# Antibody loop mutations against a PepSY domain-containing protein

The target is a PepSY domain-containing protein from Alphaproteobacteria.

Target sequence: MTGSTYATGKPLPPRDQWVPRVFHRLSDAGAPMFYVIDLPADDDVSVHAELNPGTLKIEDALTGEVLWSLQ

Starting antibody Fv, numbered sequentially along each chain: VH: QVQLVQSGAEVKKPGSSVKVSCKASGYTFTDASYSWVRQAPGQGLEYLGIILPKSGLGNYNEKFKGRVTITADKSTSTAYMELSSLRSEDTAVYYCARSDLRSRGGFLDLDVWGQGTMVTVSS VL: DVVMTQSPLSLPVTLGQPASISCRSSQSLLLGNGDTNLYWFQQRPGQSPRRLIYKVSNRDSGVPDRFSGSGSGTDFTLKISRVEAEDVGVYYCMQSQQLPITFGQGTKLEIK

Predicted starting complex, target first:
Amino acid sequence: MTGSTYATGKPLPPRDQWVPRVFHRLSDAGAPMFYVIDLPADDDVSVHAELNPGTLKIEDALTGEVLWSLQ
Amino acid sequence: QVQLVQSGAEVKKPGSSVKVSCKASGYTFTDASYSWVRQAPGQGLEYLGIILPKSGLGNYNEKFKGRVTITADKSTSTAYMELSSLRSEDTAVYYCARSDLRSRGGFLDLDVWGQGTMVTVSS
Amino acid sequence: DVVMTQSPLSLPVTLGQPASISCRSSQSLLLGNGDTNLYWFQQRPGQSPRRLIYKVSNRDSGVPDRFSGSGSGTDFTLKISRVEAEDVGVYYCMQSQQLPITFGQGTKLEIK
């Protein structure tokens, strides 16, 4: 997903249409933490969880909807 | 116009609590996150925590875990920070700051700040 | 926690001369989406902080073009090409790549 298109060749939407996604994890010390990344609204967040081991949950920051969680 | 107005200065005794309000105007309250940052006299800036009123998601700086409660009232467009078990080292100016979730500055960019609330903790 | 380290902490400058403030993070602030969540704030005496620069190098509306930000990864710089009297105050860098949000110690700019 890094670059001007998805892996499928479909063009990424303009950057001003990306939405903030909240990623939950634990710090090295085991404390809850999160960070936020702007990603295309239709991006498959499960791919990001796979690329970032340790991710516990991903939410839409604007709506609060849980988009993915570790079972 | 976009504005954050905080409640007035407080003088408190050690062991008590303080609750500071931050009223937002000029935009849709739930389109932003609200962060609390404090500054002791002559010192730098220190993050206390954040709330996202839309989702209820929040986080507290672990240094203050157990003593800080951050809430939001959507009906009055007001964010609150309560600090309990006050100590003299909690004497500081407390700021609220927002981050517009739809802006180019990013999710936690603190683009608008309140005027600050002085909290003095003394015996 | 990401530690933000500024230098210098005190910066006396002659009017009209350039000023440069360094900010270093304890880990890279580059995100996978290409953004770097590094910000600069100005706090004039007696005032609330004001955001000057967002995402490394983007000036906020109303910020004079004598202010510029640069850097990548862990090393960032705020420059003022010609210091003016209204630039007196304390400057902070901040990261928001991850919580808790952390600030540098501040750099106090004074006119000598």

Every structure and outcome here is a prediction, and none rests on a binding measurement.

## CDR-H3, CDR-H2 and CDR-L1

What happens when heavy-chain CDR-H3 takes L to V at position 101 and F to D at position 107? The candidate comes out behind in the prediction, so the starting design remains the parent sequence. Neither has a reliable placement on the target, which leaves no contacts to explain the result.

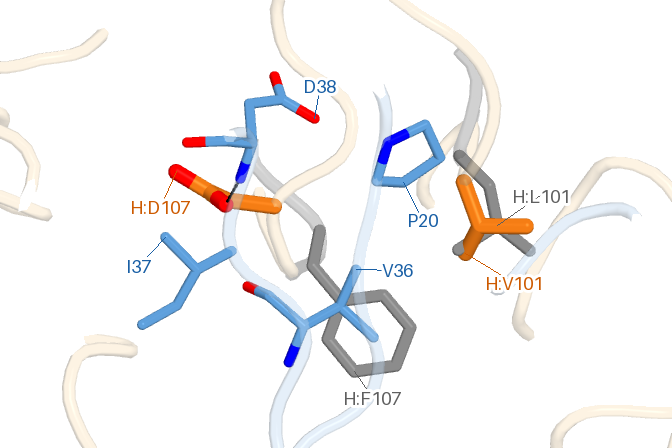
Heavy-chain L to V at position 101 and F to D at position 107 near target P20, V36, I37 and D38, with the old binder overlaid on the new pose (old side chains gray, new orange, target blue). In every panel, a dashed line is a polar contact in that particular model; some don't hold up in repeat predictions, and the text doesn't count them.

What about heavy-chain S to T at position 55 with light-chain N to Y at position 37? The calculation rates this about level with the parent sequence, which stays. Both mutations add bulk while keeping a polar group, but the binding mode remains uncertain.

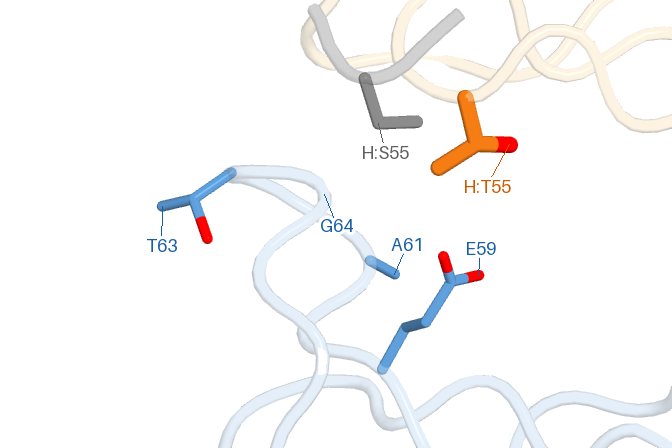
Heavy-chain S to T at position 55, near target E59, A61, T63 and G64.

How does the heavy chain respond to L to Y at position 101 and R to G at position 104? The prediction hardly moves, and neither mutation is kept. This candidate does have a defined placement: heavy-chain Y101 rests against target P20 and L62, while G104 makes no consistent contact. A plausible contact need not mean a better design.

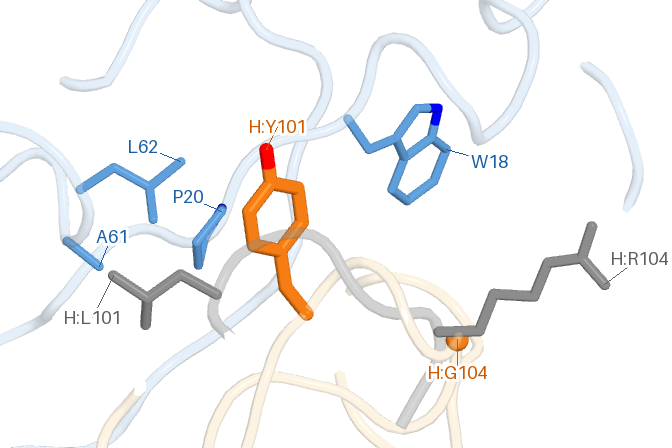
Heavy-chain L to Y at position 101 and R to G at position 104, with target W18, P20, A61 and L62.

Does heavy-chain L to I at position 101 matter on its own? It roughly ties with the parent sequence in the calculation and is set aside. Isoleucine changes the branching while keeping leucine's size and hydrophobicity, and the pose stays unresolved.

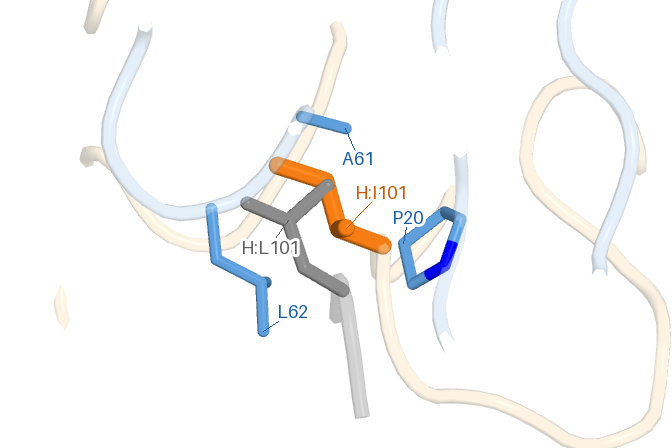
Heavy-chain L to I at position 101, beside target P20, A61 and L62.

What follows from heavy-chain I to L at position 50 plus light-chain D to Q at position 35? The pair is disfavored by the calculation and dropped. One mutation reshapes a hydrophobic side chain and the other removes a negative charge, but there is no dependable structure to show which matters.

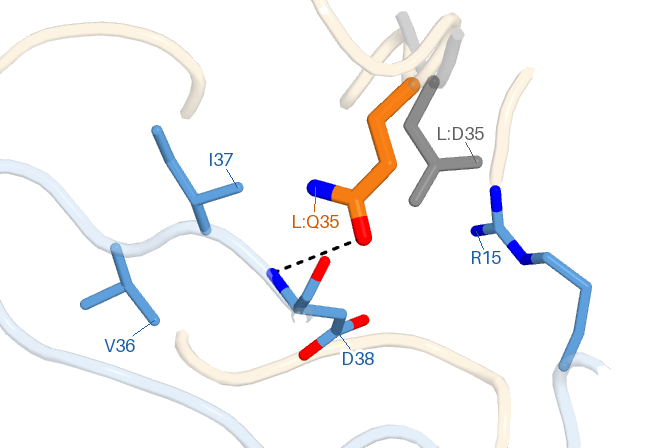
Light-chain D to Q at position 35, near target R15, V36, I37 and D38.

What if heavy-chain CDR-H2 is trimmed, with S to G at position 55 and L to V at position 57? The predicted result is about even, so the parent sequence stands. Where the antibody sits is still unclear, so the tie says little about either position.

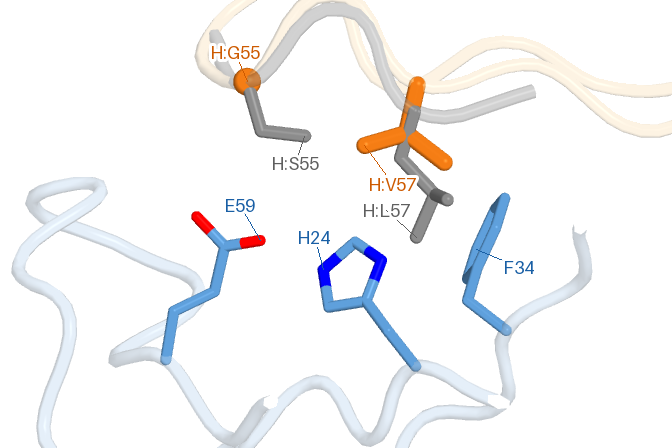
Heavy-chain S to G at position 55 and L to V at position 57 near target H24, F34 and E59, with the old binder overlaid on the new pose.

## CDR-H2 and the light-chain loops

How does heavy-chain K to L at position 54 fare alongside light-chain G to F at position 32? This candidate comes out far ahead in the prediction and becomes the parent sequence. The antibody now has a well-defined pose, with heavy-chain L54 against target L62 and T63. Light-chain F32 nestles among target F23, Y35, I37, L39, H48 and N52, supplying a ring to a largely aromatic and aliphatic patch where glycine offers no side chain. Burying nonpolar surface at both sites probably helps, though the two contributions cannot be separated.

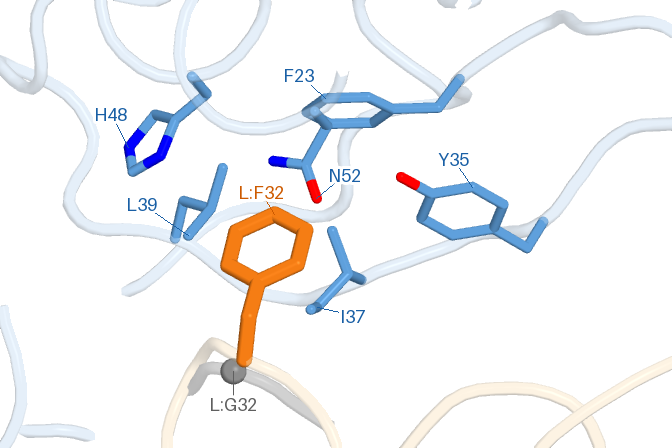
Light-chain G to F at position 32, among target F23, Y35, I37, L39, H48 and N52.

Further along CDR-L1, what do light-chain G to H at position 34 and D to W at position 35 do? The calculation strongly disfavors them, and both are discarded. In the parent sequence, light-chain G34 has no lasting target contact, while D35 forms a salt bridge with target R15 despite lying near the negative target D38. After the mutations, the pose is no longer reliable. Losing the salt bridge, crowding the loop or removing glycine's backbone freedom could each be responsible.

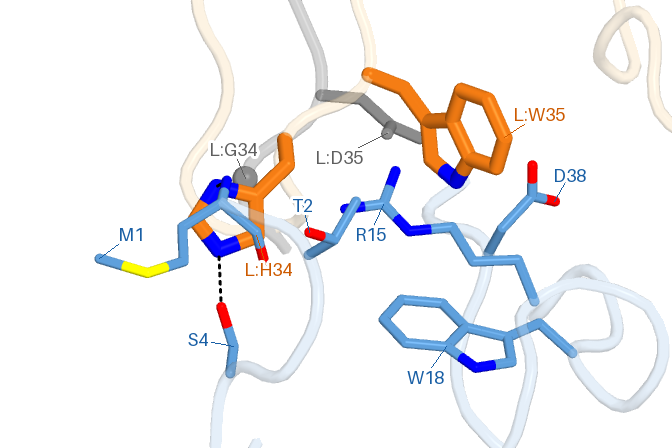
Light-chain G to H at position 34 and D to W at position 35, with target residues including R15, W18 and D38.

And light-chain N to L at position 33, combined with L to R at position 99? The candidate falls far behind in the prediction, leaving the parent sequence unchanged. Light-chain N33 touches target W18 and I37 and hydrogen-bonds to the backbone of target D38. Leucine's side chain cannot make that bond and keeps only the W18 contact. Light-chain R99 trades packing against target F34 for a hydrogen bond to its backbone and contact with target Y35. The heavy chain gains some contacts, but light-chain F32 loses target F23 and Y35, suggesting that CDR-L1 is less well seated.

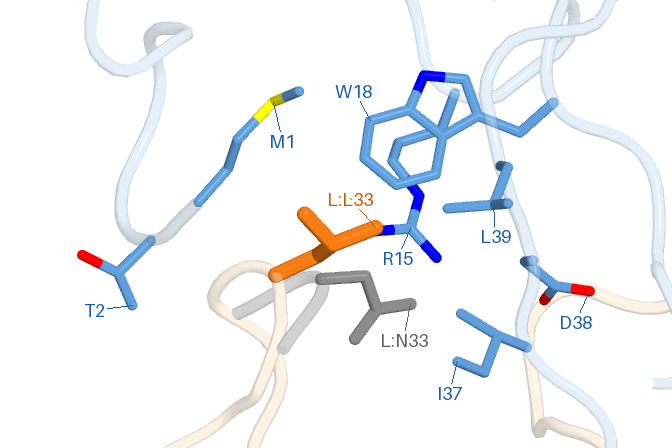
Light-chain N to L at position 33, with target residues including W18, I37 and D38.

## The heavy-chain loops around target L62

What comes of heavy-chain S to L at position 55 and L to W at position 101? The pair is favored by the calculation, and both enter the parent sequence. Heavy-chain L55 reaches target V22 and G64, whereas serine has no steady partner. Heavy-chain W101 keeps leucine's contact with target L62 and adds P20, a natural partner for a flat aromatic ring. Nearby, heavy-chain F107 gains target P20 and A61 and heavy-chain L108 gains target V36, although heavy-chain R102 loses target L62. Broader hydrophobic coverage is a likely explanation.

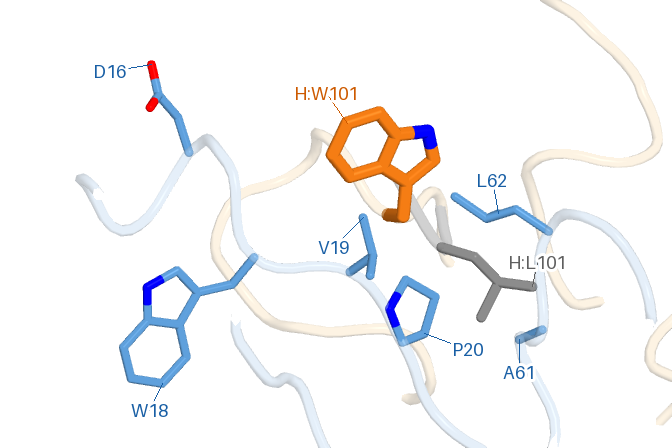
Heavy-chain L to W at position 101, with target residues including V19, P20 and L62.

What is the effect of heavy-chain L to V at position 54 alone? It comes out ahead in the prediction and is carried forward. Both side chains touch target L62 and T63, so the local contacts do not explain the gain. The shorter, beta-branched valine may fit the loop better, and elsewhere light-chain N33 picks up contact with target W18.

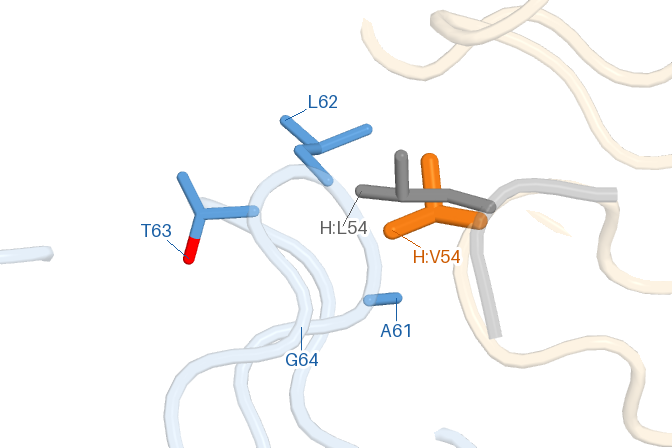
Heavy-chain L to V at position 54, beside target A61, L62, T63 and G64.

What does heavy-chain W to L at position 101 do in this setting? The calculation disfavors it, so tryptophan stays. Heavy-chain W101 now spans target V19, P20 and L62, while leucine reaches only L62. Heavy-chain F107 also exchanges target P20, A61 and L62 for F34, and heavy-chain R102 returns to target L62. This single mutation suggests that the large ring both covers the target and helps position its CDR-H3 neighbors.

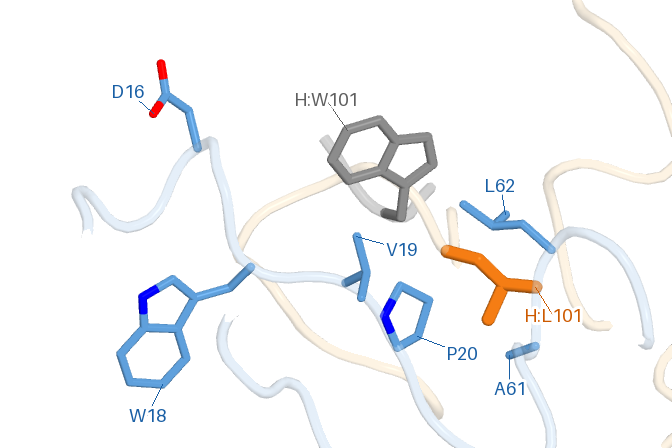
Heavy-chain W to L at position 101, with target residues including V19, P20 and L62.

How does heavy-chain L to I at position 52 compare? It runs about level in the prediction, and the parent sequence keeps leucine. Heavy-chain L52 lies against target F34, whereas isoleucine only grazes target V22, F34, V36 and A61. Those light touches may make up for the firmer contact.

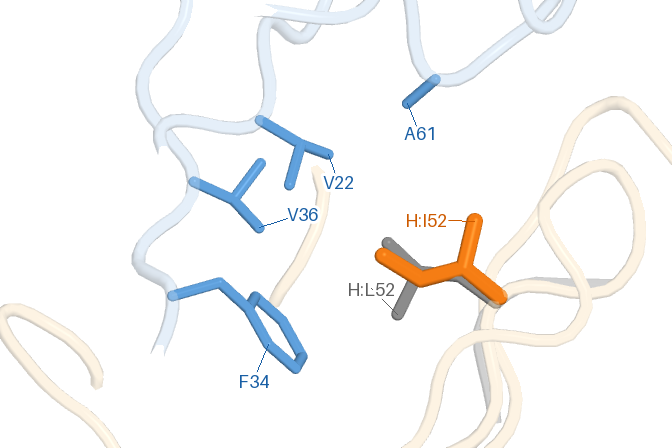
Heavy-chain L to I at position 52, near target V22, F34, V36 and A61.

What if the heavy chain takes V to E at position 54 and G to K at position 106? This candidate is heavily disfavored by the calculation and is not kept. Heavy-chain E54 gives up valine's contacts with target L62 and T63, and heavy-chain K106 finds no stable partner where glycine brushes target D38. The pose shifts, and although some new contacts form, heavy-chain L55 leaves target V22, E59 and G64. The cost of burying a charge beside target L62 is one possible cause, and the loss of a flexible glycine is another.

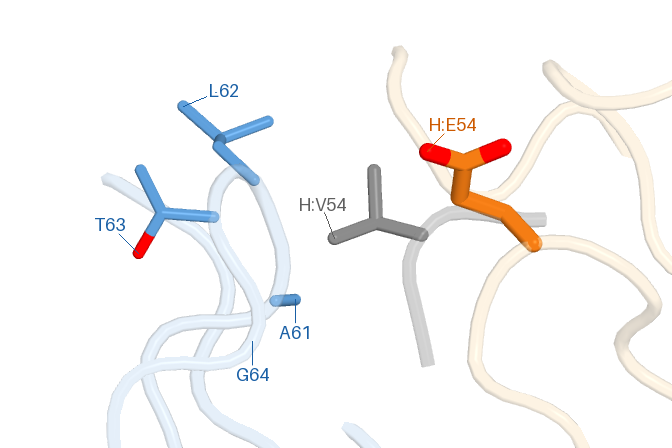
Heavy-chain V to E at position 54, beside target A61, L62, T63 and G64.

Where do heavy-chain V to L at position 54 and L to S at position 57 leave the design? It lands behind in the prediction, and the parent sequence holds. Heavy-chain L54 still meets target L62 and T63. Heavy-chain L57 lies against target H24 and F34, but serine only skims H24 and E59, and neighboring contacts rearrange. Losing that packing may hurt, yet leucine at position 54 already trails valine on its own, so serine's share is uncertain.

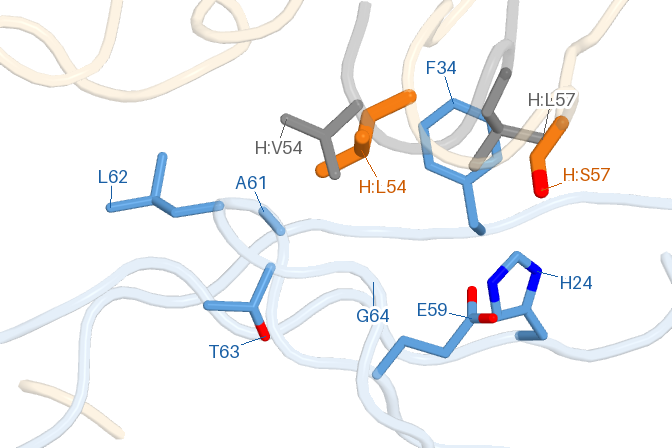
Heavy-chain V to L at position 54 and L to S at position 57, with target residues including H24, F34, L62 and T63.

## The interface as a whole

The best design carries heavy-chain V54, L55 and W101 and light-chain F32. It comes out far ahead of the start in the prediction, with a confidently modelled interface.

Its sequence is: VH: QVQLVQSGAEVKKPGSSVKVSCKASGYTFTDASYSWVRQAPGQGLEYLGIILPVLGLGNYNEKFKGRVTITADKSTSTAYMELSSLRSEDTAVYYCARSDWRSRGGFLDLDVWGQGTMVTVSS VL: DVVMTQSPLSLPVTLGQPASISCRSSQSLLLFNGDTNLYWFQQRPGQSPRRLIYKVSNRDSGVPDRFSGSGSGTDFTLKISRVEAEDVGVYYCMQSQQLPITFGQGTKLEIK

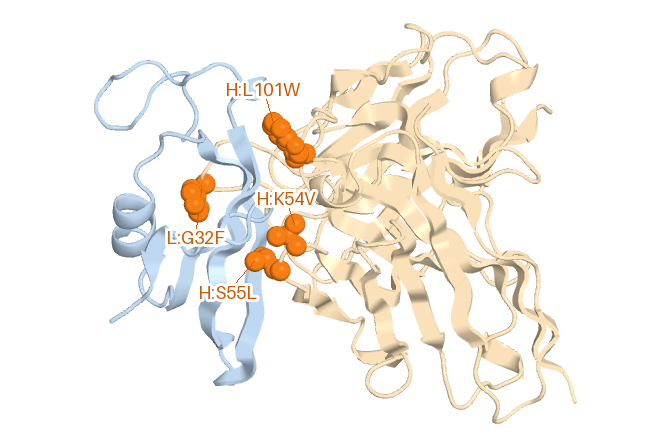
The whole final complex, with the target pale blue, the binder pale orange and side chains that differ from the start as orange spheres.

The predictions favor hydrophobic coverage of two regions of this target. On the light-chain side, they favor an aromatic F32 in the patch around target F23, Y35, I37 and L39, although that mutation is never tested alone. Beside it, polar light-chain N33 bonds to the target backbone and acidic D35 pairs with target R15.

On the heavy-chain side, single mutations support a compact hydrophobic V54 against target L62 and T63, and a broad aromatic W101 across target V19, P20 and L62. Heavy-chain L55, F107 and L108 extend that nonpolar surface, while heavy-chain L52, L57 and N59 join light-chain L99 around target F34.

Most evidence on what to avoid comes from paired mutations. The calculation most strongly disfavors bulky rings at light-chain positions 34 and 35, a nonpolar light-chain position 33 combined with a charged position 99, and charges at heavy-chain positions 54 and 106.